# Varying a nanobody against a nucleotidyltransferase domain

The target is a nucleotidyltransferase domain-containing protein from a Phycisphaerales bacterium.

Target sequence: MHPLIAEKLGQIQALCRRHAVARLWLIGSGAEGSSFDPSRSDVDFVVEFLPEAMSMPRHPYFDLLAEFERLLGRKVDLISESAIENRYFRRAVESTKVAVYAAA

Starting nanobody, numbered sequentially along the chain: QVQLVESGGGLVQAGGSLRLSCVVSGSVFNIQYMGWYRQAPGKQRELVAAIFIEGFTYYVDSVKGRFTISKDNAKKTVYLQMNSLKPEDTADYFCNLRGPRRREGDVWGQGTQVTVSS

Modelled complex:
């Protein structure tokens, strides 16, 4: 995990709690660390929401995305697990996947 | 190649309704969501509504309760039902298809104009 992301891990977890996240994983260069370029790299997360997210007045997806981009000072891909259909993409996700948050 | 073609725009009186359609053609993989955006003259394009692969929907506050996004997978079509239209809803409306990663790029339609008169 790249230090830029590791520094903010507590804040990332607090945002997850606030936005009904069940699980969050860091993937890609941010998870690997060595290929992450602080001047240009996006941050990639895979997200699953708790069932409670469906009963919120507004589903938290875009609010959470905006908060992550603000916190990390860069573009974020917030990837739904269900959107990982391609087997090469799935393999790449599984090879770098680092758990960041799990709801109690 | 994926193409998006919007239709259903037009001129309508305040309080009226329109239904926008977005027909998807081509081979589509790894969709995270499809959305409707709008752009008024001199303003930036803004998200209006989205429907996600998981089935949940999102609406900006200004349209919540008035607009409904839906899809018909058999027709490869996404709809935006717009009720109780207001002059401030006047804009070009664009359909968007979003993959899971930004570098895969968004697919956009050419837009359909909605004008709401008083």

All structures and binding effects here come from computation, not experiment.

## 1. Positions 32 and 101

Replacing Q with E at position 32 and R with G at position 101 gives a large predicted loss. In the template, the starting nanobody, Q32 in CDR1 hydrogen-bonds to target Y61 and the backbone of L78 and S80. R101 in CDR3 lies against target D77, I79 and F89. The variant cannot be placed reliably, and either replacement could be responsible.

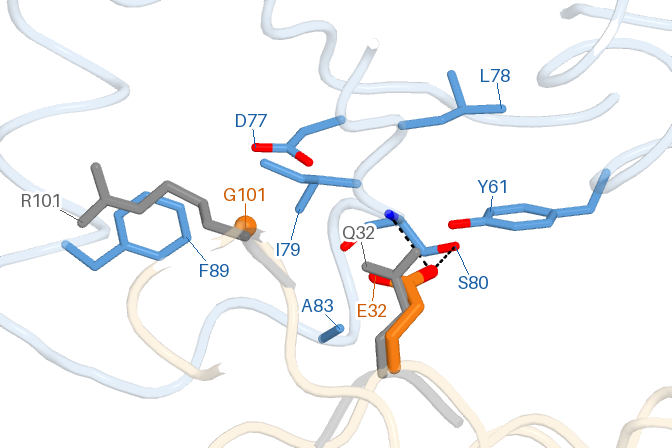
Q to E at 32 and R to G at 101 near target Y61, I79 and F89, with old side chains gray, new ones orange and target residues blue. Only one of the repeated predictions is pictured each time, with dashes for its possible hydrogen bonds; only those that persist from model to model count as bonds in the text.

## 2. Position 32

Q to E at position 32, alone, also falls far behind in the prediction. Again no dependable pose emerges. Glutamate has glutamine's shape but adds a charge and cannot donate hydrogen bonds, which this template may need beside the target's L78–S80 strand.

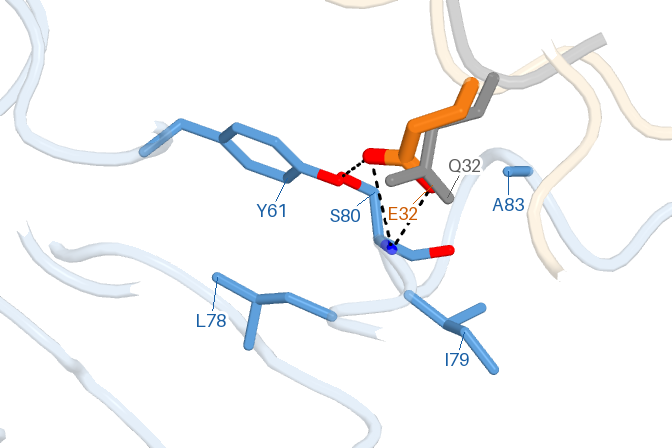
Q to E at 32, with target Y61, L78 and S80.

## 3. Position 58

With Y to M at position 58, predicted binding is sharply reduced. This CDR2 residue touches target R58 and F62 before and after, although binder Q32 loses its bond to target Y61. A flat ring plausibly fits against arginine and phenylalanine better than a flexible chain does.

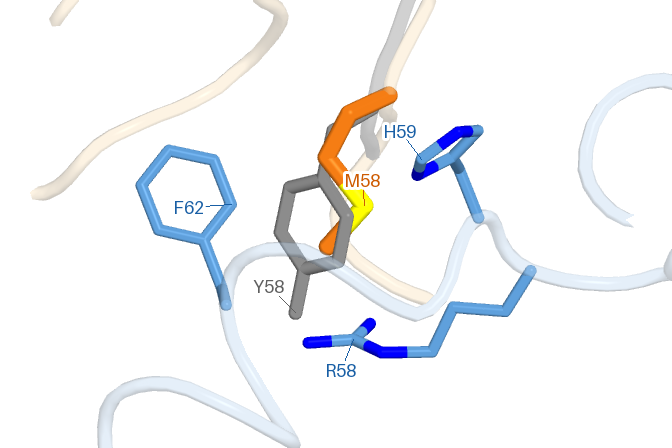
Y to M at 58, with target R58 and F62.

## 4. Positions 32 and 52

The variant with Q to E at position 32 and F to L at position 52 is expected to be a much weaker binder. The template's F52, in CDR2, rests against target Y61 and F62, but the variant's pose is uncertain. Since E32 alone does similar damage, this says little about leucine.

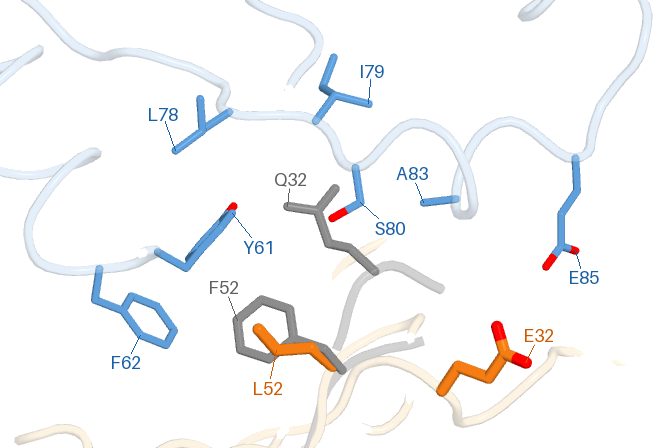
Q to E at 32 and F to L at 52, overlaid on the template's pose, with target Y61, F62 and S80.

## 5. Positions 32 and 102

Q to F at position 32 with R to K at position 102 brings a large predicted loss. Binder F32 meets target Y61, S80 and A83 but forms none of glutamine's hydrogen bonds. In CDR3, K102 pairs with target D42, replacing arginine's salt bridge to E69 and bonds to V76 and D77. Binder N30 also loses its bonds to the target backbone. These polar losses may explain the result, though neither replacement is isolated.

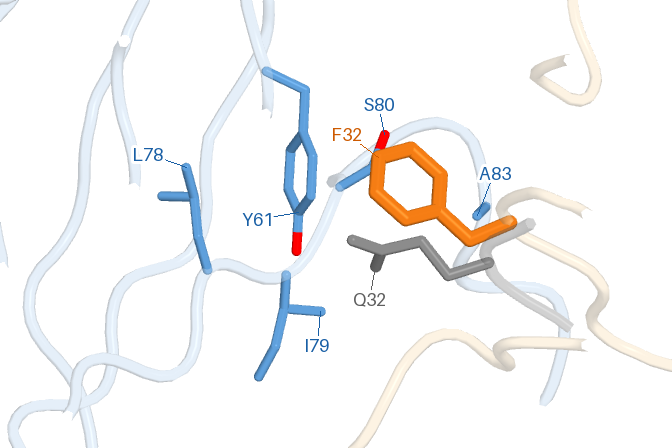
Q to F at 32, with target Y61, S80 and A83.

## 6. Position 30

N to W at position 30 comes out behind in the prediction. This CDR1 asparagine hydrogen-bonds to the backbone of target E85 and N86, whereas tryptophan only leans against N86 and F89. The added bulk seems a poor exchange for gripping that loop.

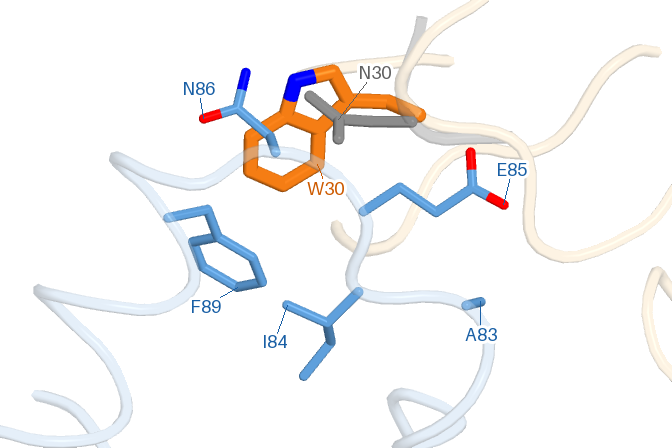
N to W at 30, with target E85, N86 and F89.

## 7. Position 52

Predicted binding is reduced by F to M at position 52. Methionine keeps contact with target Y61 but not F62, and binder Q32 loses its bonds to target Y61 and L78. A flexible, unbranched chain may fit this aromatic patch less well.

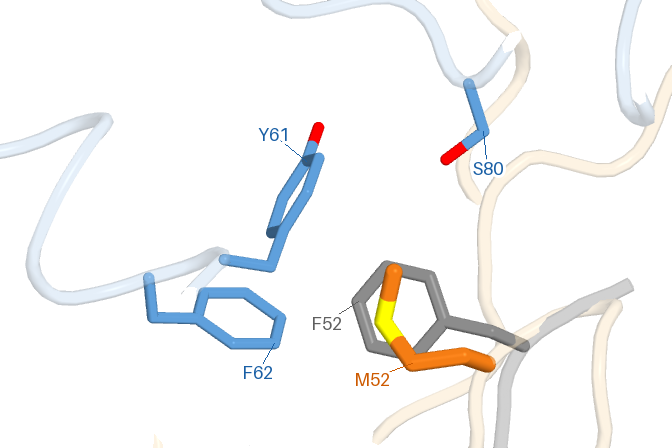
F to M at 52, with target Y61 and F62.

## 8. Positions 30, 32 and 101

Combining N to D at position 30, Q to E at position 32 and R to G at position 101 produces a large predicted loss. No trustworthy pose is found. Adding D30 does not rescue the pair from variant 1, but its own effect is hidden.

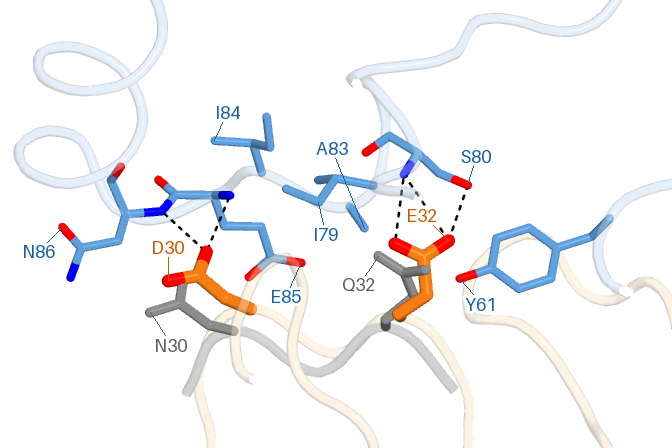
N to D at 30 and Q to E at 32, with target Y61, S80, E85 and N86.

## 9. Position 100

P to A at position 100 gives a predicted gain and becomes the template. This CDR3 residue keeps target F89 but releases I79, and binder Q32 loses its bonds to target Y61 and L78. The contacts do not explain the gain; removing proline's backbone constraint may let the loop settle more comfortably.

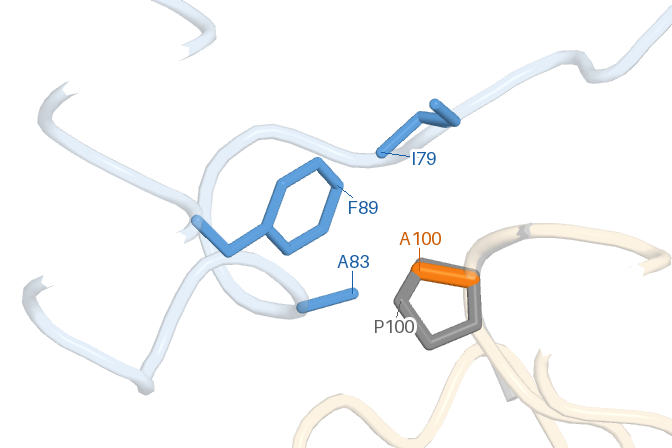
P to A at 100, with target I79 and F89.

## 10. Positions 52, 56 and 102

Predicted binding is improved by F to L at position 52, F to G at position 56 and R to P at position 102, and all three enter the template. Binder P102 gives up arginine's salt bridges to target E69 and D77 and nestles against D44, D77, I79 and F89, taking over the F89 contact from binder A100.

In CDR2, L52 touches target H59 and Y61 instead of Y61 and F62. G56 largely vacates phenylalanine's place against target M54, H59 and Y61, and binder T57 gains a backbone-to-backbone hydrogen bond with H59. Both loops may fit more closely, but the credit cannot be divided.

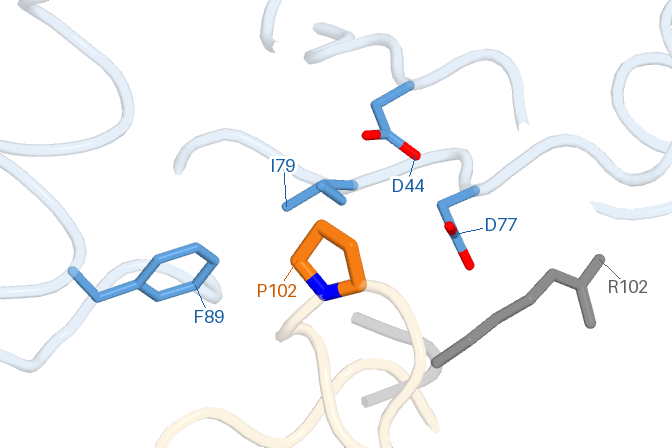
R to P at 102, with the old binder overlaid on the new pose beside target D44, D77, I79 and F89.

## 11. Positions 50 and 57

A to F at position 50 with T to Q at position 57 is a predicted loss. Both CDR2 positions keep their contacts, 50 with target F62 and 57 with the backbone of H59. However, the binder's framework residue L47 loses F62. The new ring may crowd that spot, though Q57 could also contribute.

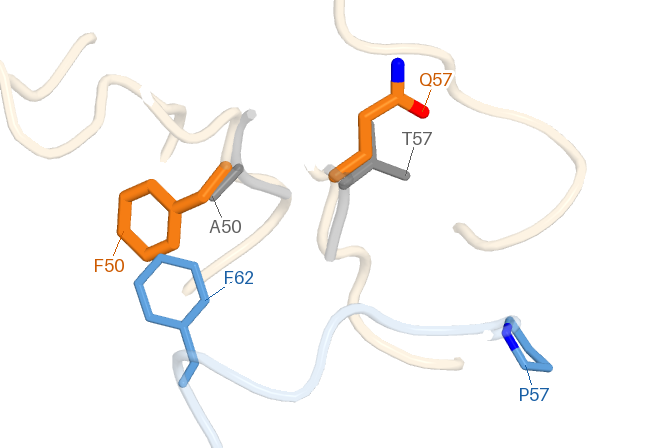
A to F at 50 and T to Q at 57, with target P57 and F62.

## 12. Position 30

N to D at position 30 comes out ahead in the prediction and joins the template. The contacts stay the same: hydrogen bonds to the backbone of target E85 and N86, and contact with F89. A charged carboxylate may accept bonds from backbone NH groups more strongly than an amide does.

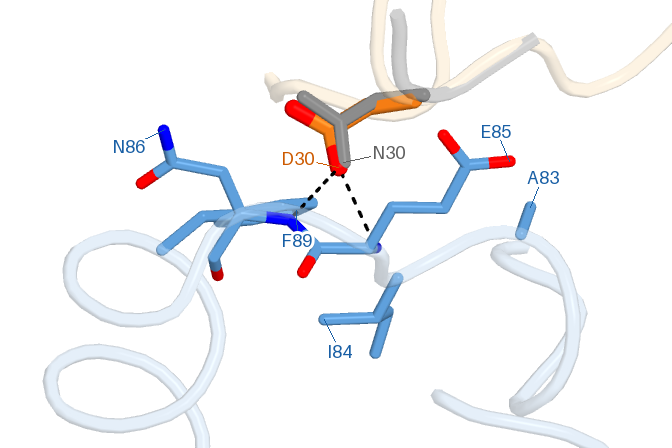
N to D at 30, with target E85, N86 and F89.

## 13. Position 101

R to G at position 101 is expected to make a weaker binder. Arginine lies against target F89, which glycine hardly reaches. Binder D30 also loses F89, and binder P102 loses target D44 and D77. The long side chain probably both covers the ring and steadies CDR3.

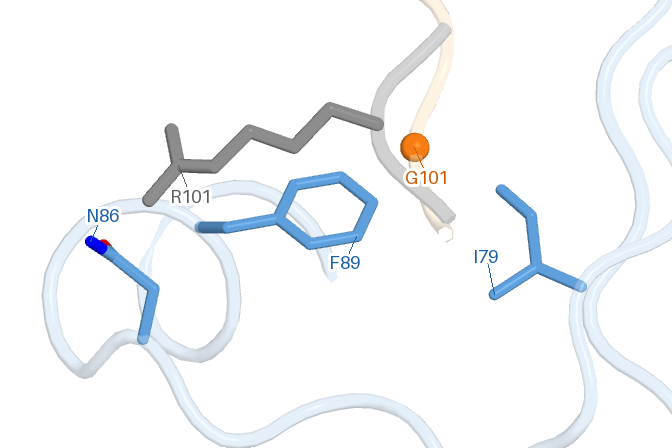
R to G at 101, with target I79, N86 and F89.

## 14. Position 58

Y to L at position 58 reduces predicted binding. Leucine still meets target R58 and F62, but binder L47 loses target F62 and binder E54 loses target S82. Together with the methionine variant, this suggests that hydrophobicity alone cannot substitute for tyrosine.

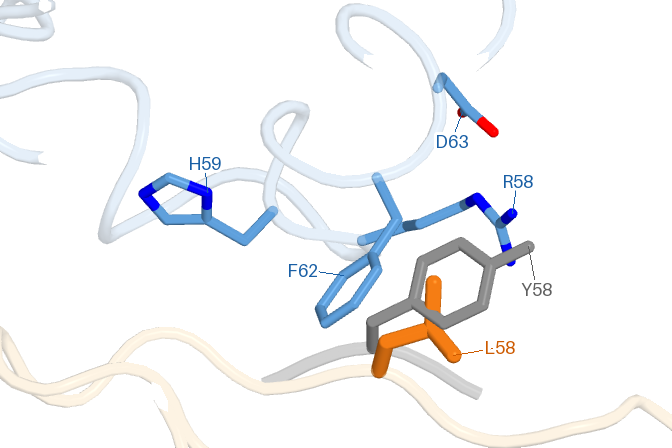
Y to L at 58, with target R58 and F62.

## 15. Position 98

R to L at position 98 causes a large predicted loss. In the template, this CDR3 arginine forms a salt bridge with target D77, despite the like charge of target K75 nearby. With leucine, the pose becomes unreliable, perhaps because a nonpolar side chain suits this charged patch poorly.

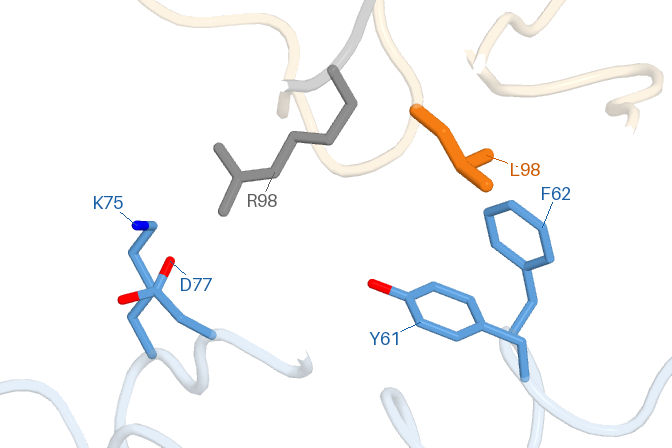
R to L at 98, overlaid on the template's pose, with target K75 and D77.

## 16. Positions 53 and 54

I to S at position 53 with E to D at position 54 yields a predicted gain, and the template takes both. Binder S53 keeps isoleucine's contact with target A83 and takes over the hydrogen bond to S82 from binder E54. Binder D54 instead bonds to target H59 and touches M54, while binder L52 gains target F62. Short polar side chains seem to let CDR2 engage both patches, though neither is tested alone.

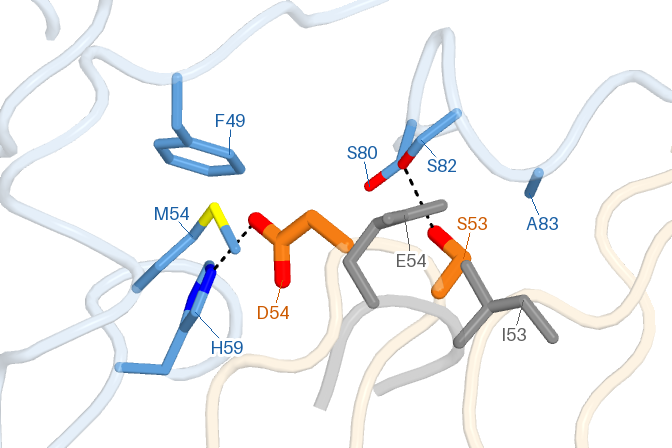
I to S at 53 and E to D at 54, with target M54, H59, S82 and A83.

## 17. Positions 32, 98 and 103

With Q to E at position 32, R to K at position 98 and R to G at position 103, predicted binding is essentially unchanged, so the template stays. Binder E32 retains glutamine's hydrogen bonds to target S80 and adds contact with I79. In CDR3, K98 and G103 give up the arginines' salt bridges to target D77 and D44, respectively.

Unlike in the starting design, glutamate is tolerated here, perhaps because position 32 no longer bonds to target Y61 or L78. Neither bridge is indispensable in this combination, although opposing effects may cancel.

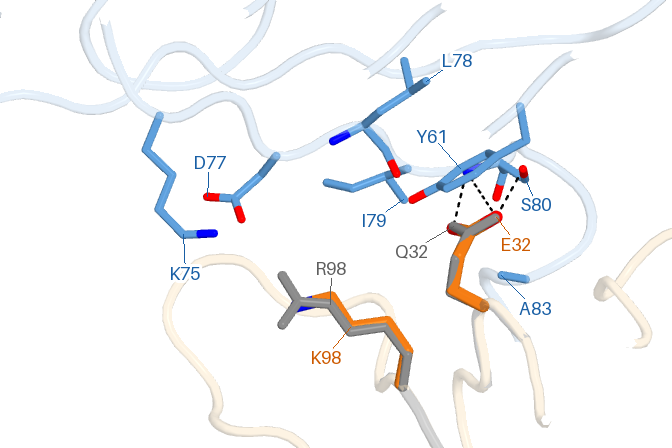
Q to E at 32 and R to K at 98, with target Y61, K75, D77 and S80.

## 18. Position 30

D to W at position 30 lands far behind in the prediction. Tryptophan abandons the bonds to target E85 and N86 and lies against D77, I79 and F89. Binder F29 picks up backbone bonds to E85 and N86, but binder T57, D61 and R101 lose target H59, R58 and F89, respectively. The large ring appears to shift the whole interface.

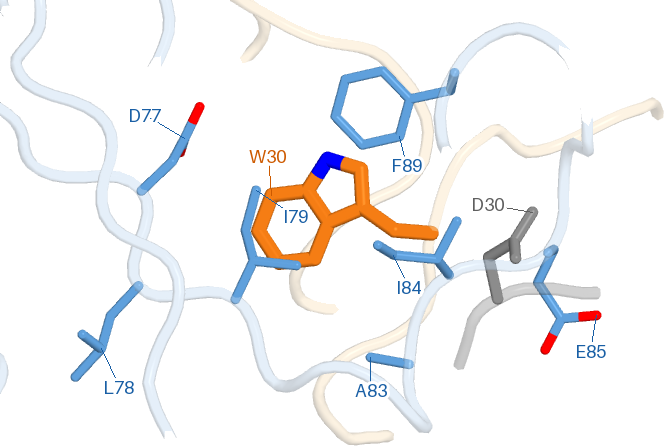
D to W at 30, with target D77, I79, E85 and F89.

## What the predictions favor

The best design is variant 16, which comes out far ahead of the start in the prediction. It carries the new residues D30, L52, S53, D54, G56, A100 and P102.

Final sequence: QVQLVESGGGLVQAGGSLRLSCVVSGSVFDIQYMGWYRQAPGKQRELVAAILSDGGTYYVDSVKGRFTISKDNAKKTVYLQMNSLKPEDTADYFCNLRGARPREGDVWGQGTQVTVSS

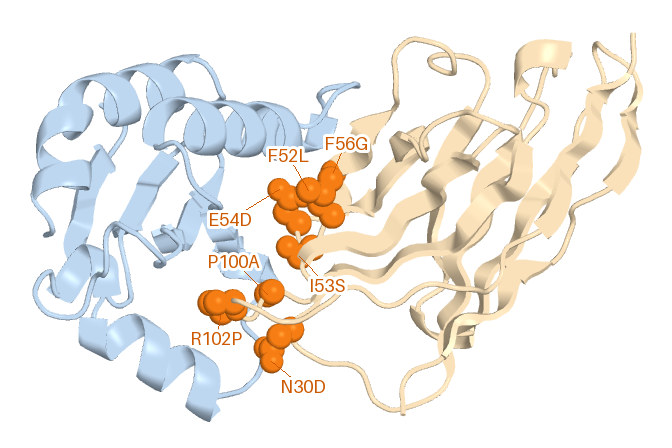
The final complex, with the target pale blue, the binder pale orange and side chains that differ from the start as orange spheres.

Along the target's S80–N86 stretch, the predictions favor compact hydrogen-bonding side chains: binder D30 for the backbone of E85 and N86, Q32 for S80, and S53 for S82.

Around target R58–F62, they favor keeping the binder's aromatic Y58, with Y33, L47, A50 and L52 surrounding F62 and D61 pairing with R58. Target H59 takes hydrogen bonds from binder D54 and the T57 backbone, in a loop with glycine at 56. The residues at 52, 53, 54, 56 and 102 show gains only in combination.

In CDR3, the favored arrangement has alanine at 100, R101 against target F89, and P102 covering I79 and F89. Binder R98 and R103 pair with target D77 and D44, though these bridges can be lost in at least one combination.

The predictions argue against tryptophan at binder position 30, methionine at 52, methionine or leucine at 58, leucine at 98 and glycine at 101. The pairs F32 with K102 and F50 with Q57 also fare poorly, and glutamate at 32 is a risk that depends on the surrounding design.